# Fitting a minibinder to a strand edge on a bacterial pyrophosphokinase

An exposed β-strand offers backbone hydrogen bonds to almost any strand that lines up with it. The chemical problem is to hold that pairing in place while also suiting the oily and charged side chains nearby. Here the site belonged to bacterial 2-amino-4-hydroxy-6-hydroxymethyldihydropteridine pyrophosphokinase, an enzyme of folate synthesis.

Target sequence: MARVLVALGSNLGDRLDHLRQAVEALRSYVDVEAVGGVYETAPMYVADQPAFYNTALIGTTDLGPWPLLKAMKGIEQDLGRQARARNGPREIDVDLIAYGRAHVIFRPGGERLEVPHPRARERRFVLAPLADIASDFEIVGQGRINDLLPATETQLGSVLLTGHAVLSL

Starting binder, 78 residues: DEERRREIYEALKRFLREAMRKRNADFRLSLSEDEIRLEFYDDGGYFLEIRIDTAEENPEERVRLFMAILEDFFLLIQ

Here is the predicted structure of the unmutated complex.
């Protein structure tokens, strides 16, 4: 079993409901231990998109990193993701942020897959919800979540905690 | 310890040599106190890099995780 960090985001439709459905779908593959707060985030890559809701989870899995990534892509497809411009609006994104203590780069015929996610330490919308639930987790090659988060303080005004929760009482 | 680490390294090398023989592929394997590292590529354009550091667990857990990732890769490229 490996401990994993997963980041989730939505900026189309009922954003909160999409996050909830994705976490529920992930339970088929990950024994979910905790889910972070929901944050509202200004889009970073394409300026004329709606704001995101972002959250994250920590859990354990019996799957290797490639089968897990494949399952996550299946969840994105099942929840209505359509082909769009890169970094365009999405019903749901599901990203593998860390997979235990492993750093894996995998290039199946030219495409590159990398875990831990190489830009995690630059993204407050990833780090903030993870700090809620896994602040002492070390992303291999990048550092501990609570040590990484302060370096993103310039994003503080654009990544804001909401009053929403993914898991209902 | 160092002796057990050498035994693990040699066993992994033997396994990788047998696996690579059928694929006409190259690899570089290193095993230290701090990490297990593999780089692999072949003529078909496949590439794998695995690096597992030692932050908390015993050497057998690192080898188990390494082997699980490697087995997934070999299943994919068959």
């Amino acid at each position: 079993m490996a401990r994993v960090l997963v980041a989730l985001g939505s900026n189309l439709g009922d954003r909160l409901d999409h996050l909830r459905q994705a976490v529920e779908a992930l339970r088929s593959y990950v024994d979910v231990e905790a889910v972070g707060g929901v944050y509202e985030t200004a889009p970073m890559y394409v300026a004329d998109q709606p704001a995101f809701y972002n959250t994250a989870l920590i859990g354990t899995t019996d799957l290797g990193p490639w089968p897990l990534l494949k399952a996550m892509k299946g969840i994105e497809q099942d929840l209505g993701r359509q082909a769009r411009a890169r970094n365009g609006p999405r019903e749901i994104d599901v990203d593998l942020i860390a997979y235990g203590r492993a750093h894996v780069i995998f290039r199946p015929g030219g495409e590159r897959l990398e875990v831990p996610h190489p830009r995690a330490r630059e993204r407050r919308f990833v780090l903030a919800p993870l700090a809620d639930i896994a602040s002492d987790f070390e992303i291999v090659g990048q550092g501990r979540i609570n040590d990484l988060l302060p370096a993103t303080e310039t994003q503080l005004g654009s990544v804001l905690l909401t009053g929403h929760a993914v898991l209902s009482l | 310890d160092e002796e057990r680490r050498r035994e693990i390294y040699e066993a992994l090398k033997r396994f990788l040599r047998e696996a690579m023989r059928k694929r006409n592929a190259d690899f570089r394997l290193s095993l230290s106190e701090d990490e297990i590292r593999l780089e692999f590529y072949d003529d078909g354009g496949y590439f794998l890099e695995i690096r597992i550091d030692t932050a908390e667990e015993n050497p057998e857990e690192r080898v188990r995780l390494f082997m699980a990732i490697l087995e997934d890769f070999f299943l994919l490229i068959q």

All structures were modelled, and each effect came from comparing predicted interfaces rather than from measurement.

Initially, the binder's third strand paired with the target from Arg101 to Arg107. Its second helix lay against target Pro65, Trp66, Pro67, Tyr99, Val104 and Phe106. Each trial mutated the best binder so far, called the parent sequence.

## The paired strand and its neighbouring helix

What happened to predicted binding with p.Arg51Glu/p.Ala55Ser/p.Asp72Glu was that it fell sharply. In the parent sequence, strand residue Arg51 had held target His103 through backbone and side chain, loop residue Ala55 had grazed target Arg101, and helix residue Asp72 had rested on target Pro67. The variant had no reliable pose, so the cause could not be traced, and it was discarded.

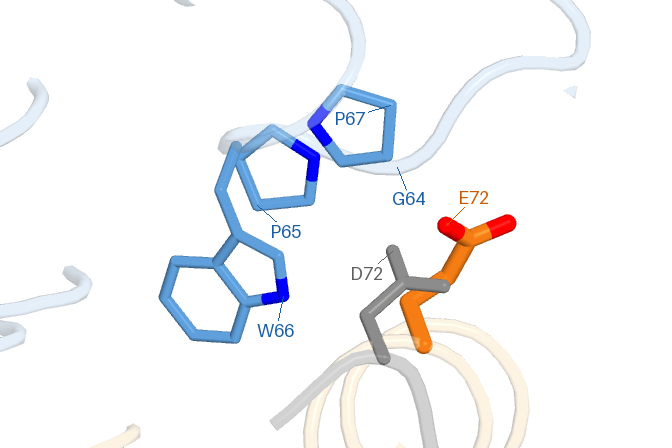
Binder p.Asp72Glu beside target Pro65, Trp66 and Pro67, with the old side chain gray, the new one orange and target residues blue. Dashes in these pictures mark polar contacts in a single prediction; the text counts only contacts that most of the models share.

With p.Tyr46Asn/p.Arg62Asp, predicted binding improved. On the strand, Tyr46 had leaned on target Pro108, whereas Asn46 only brushed that loop. On the helix, Arg62 had lacked a steady partner, but Asp62 formed a salt bridge with target Arg101, replacing the one from binder Asp53. Putting an acid instead of a base near that arginine plausibly helped, although neither mutation was tested alone. Both were carried forward.

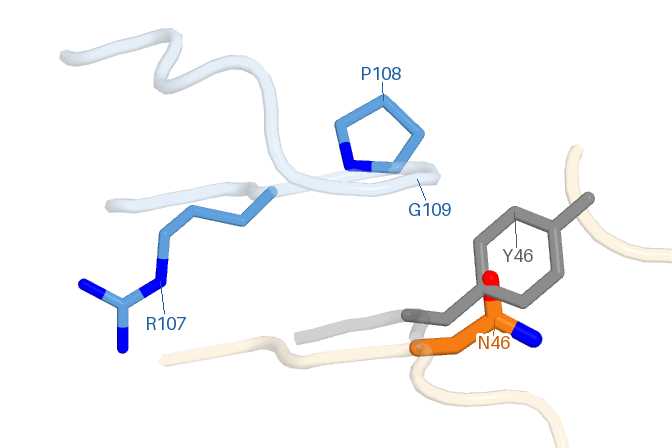
Binder p.Tyr46Asn beside target Arg107, Pro108 and Gly109.

The takeaway for p.Arg21Lys/p.Glu49Thr was that modelled binding improved. Loop position 21 made no lasting target contact with either residue. Thr49 kept Glu49's backbone bond to target Ile105 but not its packing there. Binder Phe73 gained contact with target Trp66 and Val104, while binder Phe47 slipped off target Arg107. Threonine's β-branched side chain favors strands and may have steadied the pairing. The pair joined the parent sequence.

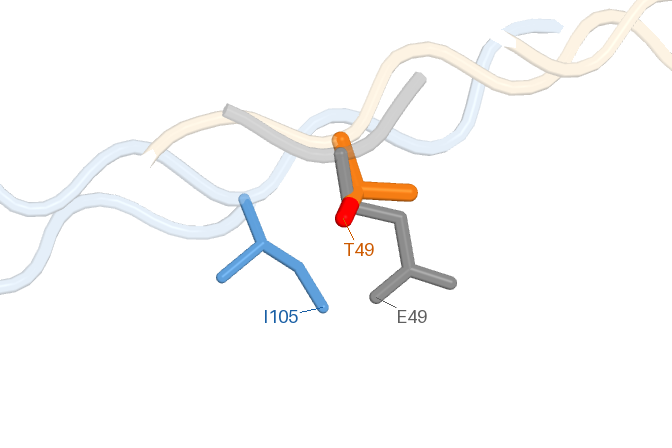
Binder p.Glu49Thr beside target Ile105.

The p.Asn46His/p.Leu48Met variant was predicted to bind about as well as the parent sequence. Where Asn46 had skimmed target Arg107, His46 hydrogen-bonded to it and lay against target Ile105. Met48 covered target Phe106 as leucine had, and binder Phe47 joined it, but binder Phe73 left target Trp66 and Val104. Gains on the strand may have offset losses on the helix. Neither mutation was kept.

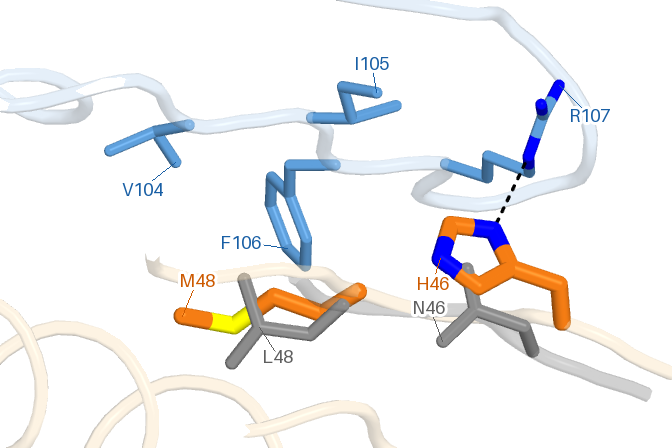
Binder p.Asn46His/p.Leu48Met beside target Ile105, Phe106 and Arg107.

When p.Thr49Asp/p.Arg51Pro/p.Asp72Asn was introduced, the prediction was much looser binding. Binder Thr49 and Arg51 had paired with the backbone of target Ile105 and His103, and Asp72 had bonded to the backbone of target Gly64 while touching Pro67. No dependable pose remained. Proline lacks an amide hydrogen and aspartate is a poor strand former, so disrupted pairing was a reasonable suspicion. The parent sequence stood.

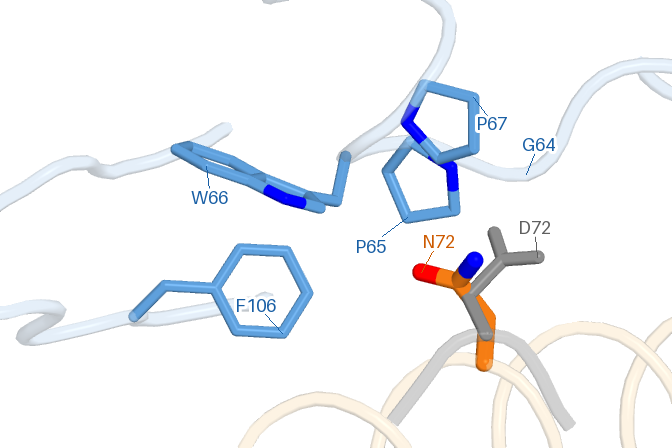
Binder p.Asp72Asn beside target Gly64, Pro65 and Pro67.

## Along the helix face

Given p.Glu61Ser/p.Asp62Glu, computed binding dropped. Ser61 lost Glu61's faint touch on target Met1, and Glu62 did not reproduce Asp62's salt bridge to target Arg101. New contacts from binder Arg51 to target His103 and from binder Leu65 to target Ala102 did not make up the difference. Since glutamate kept the charge, the bridge apparently depended on side-chain length too. The variant was set aside.

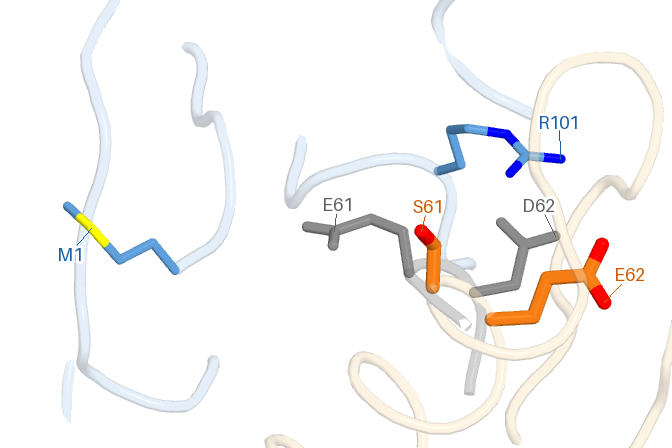
Binder p.Glu61Ser/p.Asp62Glu with target Met1 and Arg101.

Under p.Leu48Arg/p.Glu56Ala/p.Leu65Phe/p.Phe73Trp, predicted binding went down steeply. Binder Leu48 had covered target Phe106, Leu65 had met target Tyr99, and Phe73 had nestled against target Trp66, Val104 and Phe106. Loop residue Glu56 had no steady partner. The variant could not be placed with confidence and was dropped. Adding a charge and larger rings to this oily surface could have spoiled the fit, but no single mutation could be blamed.

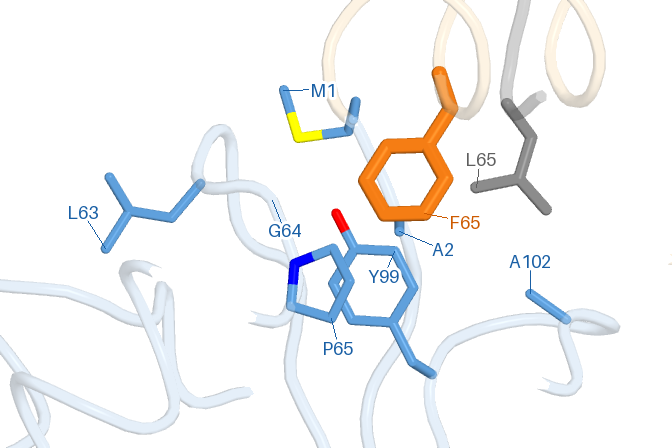
Binder p.Leu65Phe, with the variant laid onto the earlier design's pose, near target Pro65, Tyr99 and Ala102.

With p.Asn46Gln/p.Asp53Gln/p.Ile69Met, modelled binding weakened greatly. Both glutamines preserved their predecessors' contacts, at target Arg107 for position 46 and at target Arg101 and Val140 for position 53. On the helix, Ile69 had touched target Pro65, Tyr99 and Val104, while Met69 reached only Pro65 and Ala102. Binder Phe73 also left target Trp66, though binder Arg51 gained a bond to target His103. Flexible methionine perhaps filled this spot less well than branched isoleucine. Nothing was retained.

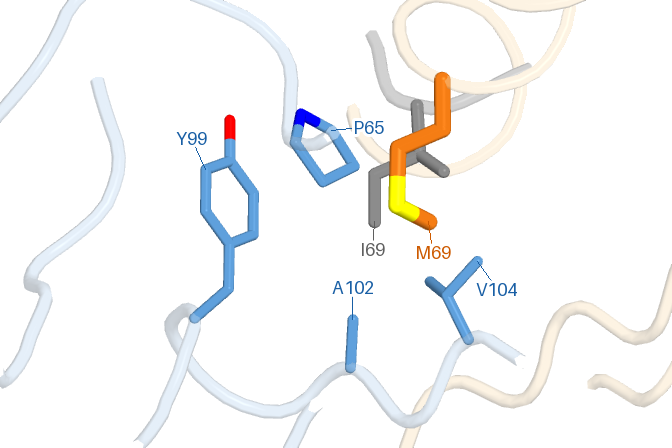
Binder p.Ile69Met among target Pro65, Tyr99, Ala102 and Val104.

## Around target Phe106 and Arg107

For p.Phe47Val/p.Phe73Trp, the takeaway was that predicted binding deteriorated. Val47 maintained the backbone bond to target Arg107. Trp73, however, held none of Phe73's contacts with target Trp66, Val104 and Phe106, and binder Leu76 also came off Phe106. The larger indole probably did not fit where a phenyl ring had, in keeping with the earlier variant containing it. The parent sequence was unchanged.

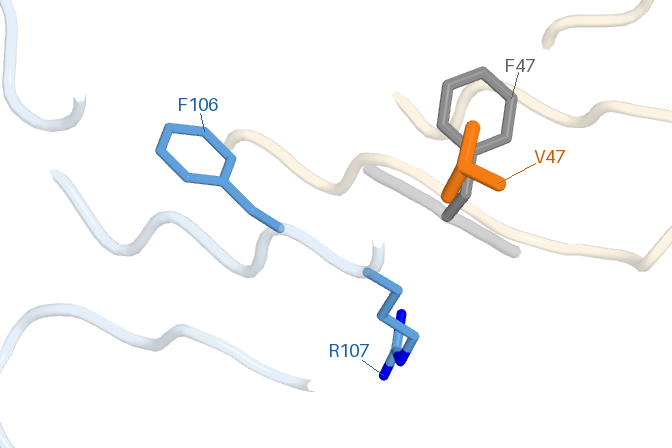
Binder p.Phe47Val beside target Phe106 and Arg107.

The p.Phe47Gln/p.Glu56Gly variant was expected to bind about as avidly as the parent sequence. Gln47 lay against target Arg107 in place of bonding to its backbone, and loop position 56 remained uninvolved. Binder Phe73 lost target Trp66 and Val104 without evident cost. The result suggested that position 47 did not need an aromatic ring, but the variant was not adopted.

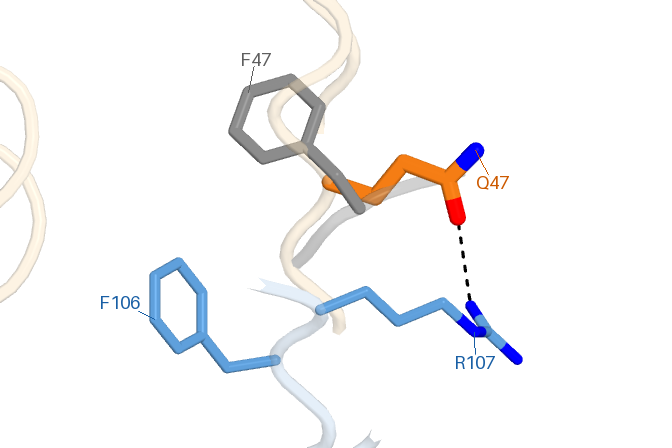
Binder p.Phe47Gln beside target Phe106 and Arg107.

## The strand's end at target Arg101

Introducing p.Asp53Asn/p.Asp72Lys gave steady binding in the model. Asn53 retained Asp53's contacts with target Arg101 and Val140 and added a hydrogen bond to target Glu138. Lys72 traded Asp72's contacts at target Gly64 and Pro67 for packing on Trp66. Binder Ile52 and Leu65 reached target Arg101 and binder Arg51 bonded to target His103, but binder Phe73 and Leu76 lost target Val104 and Phe106, respectively. These exchanges seemingly cancelled, and the parent sequence stayed.

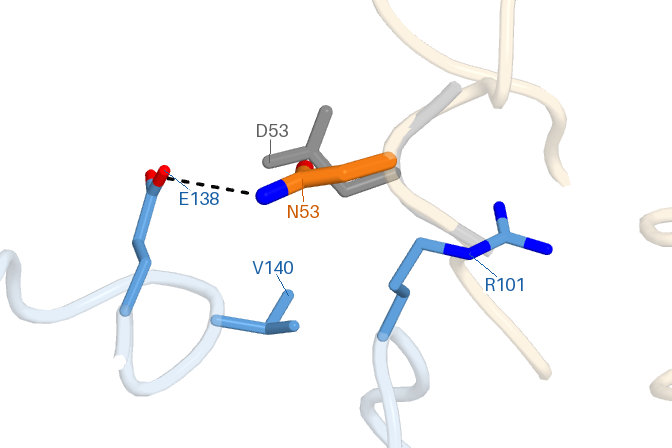
Binder p.Asp53Asn among target Arg101, Glu138 and Val140.

Given p.Phe47Gly/p.Asp53Leu, predicted binding rose. Gly47 kept the backbone bond to target Arg107. Leu53 preserved Asp53's contacts and added packing against target Arg101, whose long carbon stem can suit a nonpolar neighbour. It also left no negative charge at this position near target Glu138.

Other contacts shifted too. Binder Asn46 bonded to the backbone of target Gly109, Ile69 reached target Phe106, and Leu76 moved from Phe106 to target Pro108, while Phe73 left target Trp66 and Val104. Credit could not be divided, and both mutations were kept.

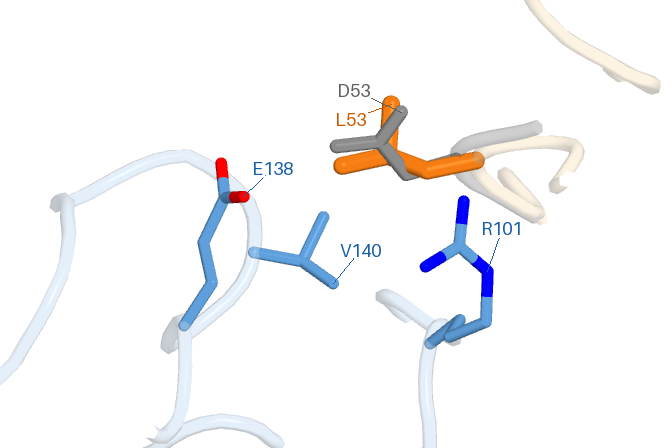
Binder p.Asp53Leu among target Arg101, Glu138 and Val140.

## The helix tip near target Trp66

What happened with p.Asp72Thr/p.Ile77Leu was that computed binding went down. Thr72 still met target Pro67 and also touched Gly64, but Leu77 lost Ile77's hold on target Pro108. Binder Leu76 swung from Pro108 back to target Phe106, which binder Ile69 released. Poorer coverage of Pro108, or threonine's weak preference for helices, might have been responsible. The mutations were abandoned.

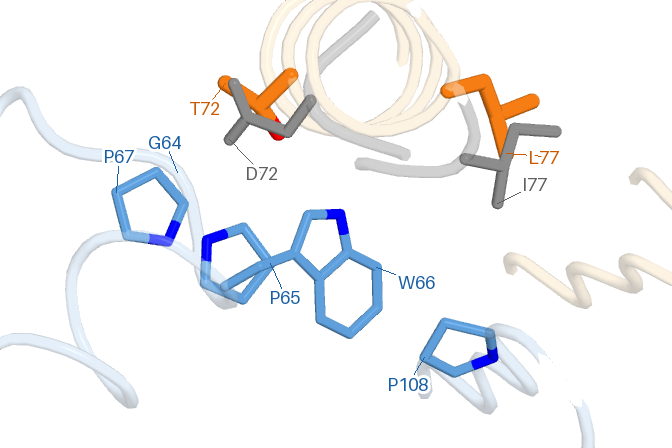
Binder p.Asp72Thr/p.Ile77Leu with target Gly64, Pro67 and Pro108.

With p.Leu76Asp alone, predicted binding improved. Leu76 had packed on target Trp66 and Pro108. Asp76 gave up Pro108 but stayed against Trp66, hydrogen-bonded to it and formed a salt bridge with target Lys70. Binder Phe73 also regained Trp66. This mutation could be credited directly, and a carboxylate probably suited the rim of the oily patch because an indole NH and a lysine amine lay within reach. It entered the parent sequence.

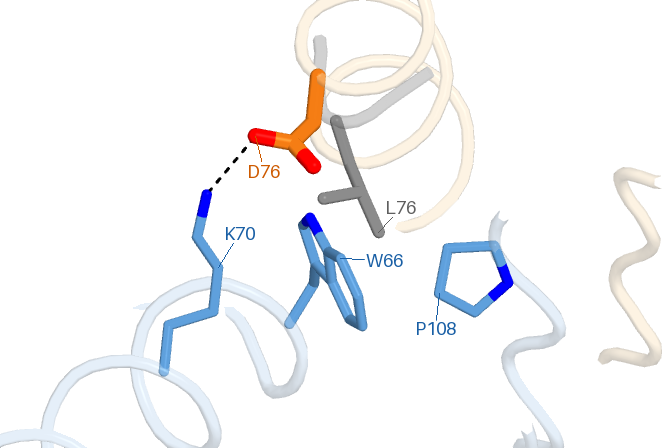
Binder p.Leu76Asp among target Trp66, Lys70 and Pro108.

## The sheet and the loop before the helix

The takeaway for p.Tyr41Glu/p.Arg51Thr was that modelled binding held steady. On the second strand, Tyr41 had lacked a lasting contact, whereas Glu41 formed a salt bridge with target Arg107. Thr51 kept the backbone pairing with target His103, and binder Ile50 met target Val104. Exposed charges compete with water, which may explain why the new bridge brought no net gain. The pair was not carried forward.

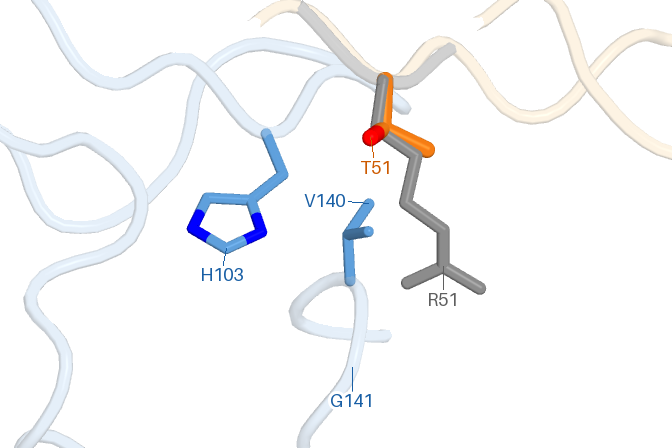
Binder p.Arg51Thr near target His103 and Val140.

The p.Leu31Val/p.Thr54Ser/p.Pro59Ile variant was predicted to bind more avidly than the parent sequence. Position 31 on the first strand and position 59 at the helix's start had no steady target contact before or after. In the loop, Ser54 grazed target Arg101 just as Thr54 had. The contacts did not explain the gain, which may have arisen within the binder's own fold. All three were retained.

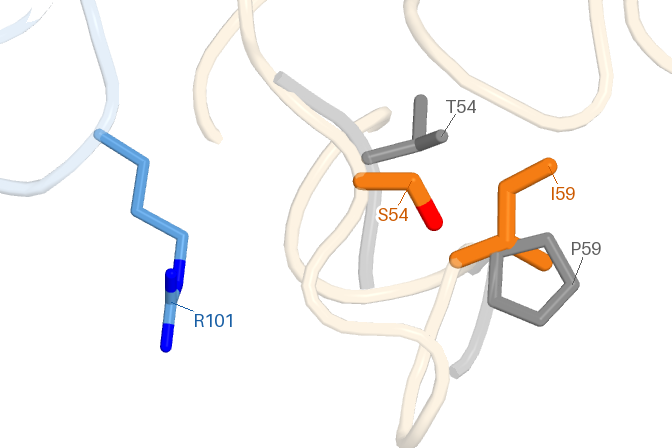
Binder p.Thr54Ser/p.Pro59Ile with target Arg101.

When p.Arg51Thr/p.Asn58Thr/p.Ala68Gln/p.Phe74Ile was introduced, the prediction was tighter binding. Thr51 again preserved the pairing with target His103, and helix position 74 stayed out of contact. Previously idle positions now engaged the target: Thr58 hydrogen-bonded to and packed on target Arg101, while Gln68 bonded to the backbone of target Asp62 and touched target Gly64. Since p.Arg51Thr had already appeared in a neutral variant, these new polar contacts were the likelier contributors. All four mutations were kept.

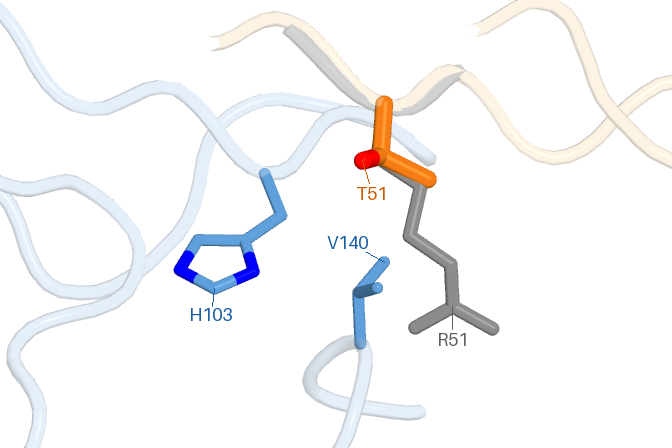
Binder p.Arg51Thr near target His103 and Val140.

## What this target asks of a binder

That last variant was the best overall, with a confidently modelled interface and far better predicted binding than the starting design.

Final binder: DEERRREIYEALKRFLREAMKKRNADFRLSVSEDEIRLEFYDDGGNGLTITILSAEETIEEDVRLFMQILEDFILDIQ

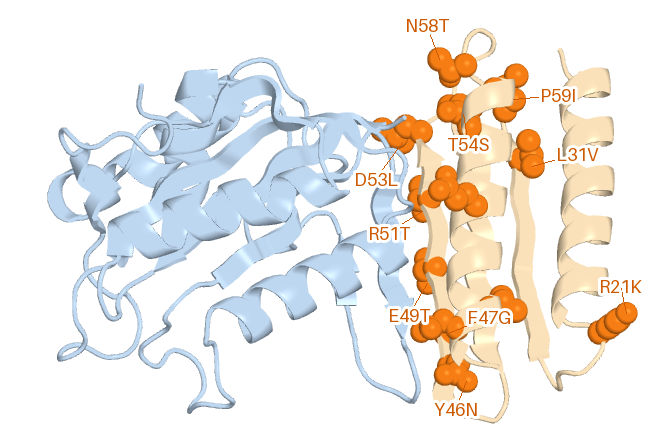
The whole final complex, with the target pale blue, the binder pale orange and side chains that differ from the start shown as orange spheres.

The predictions favored an unbroken binder strand, with Gly45, Gly47, Thr49, Thr51 and Leu53 pairing by backbone with target Gly110, Arg107, Ile105, His103 and Arg101, respectively. Large side chains were unnecessary at positions 47, 49 and 51.

For the oily patch, they favored binder Leu48, Leu65, Ile69 and Phe73, which together covered target Pro65, Trp66, Tyr99, Val104 and Phe106, along with Leu53 against target Val140. At the rim, they favored well-placed polar groups: binder Asp62 and Thr58 for target Arg101, Asp76 for target Trp66 and Lys70, and Asn46 and Gln68 for exposed target backbone. Binder Asp72 remained against target Pro67.

The predictions argued against proline within the paired strand, a charge at binder position 48, methionine at 69, tryptophan at 73 and a longer acid at 62. Each of these came with other mutations, so the individual warnings remained inferences.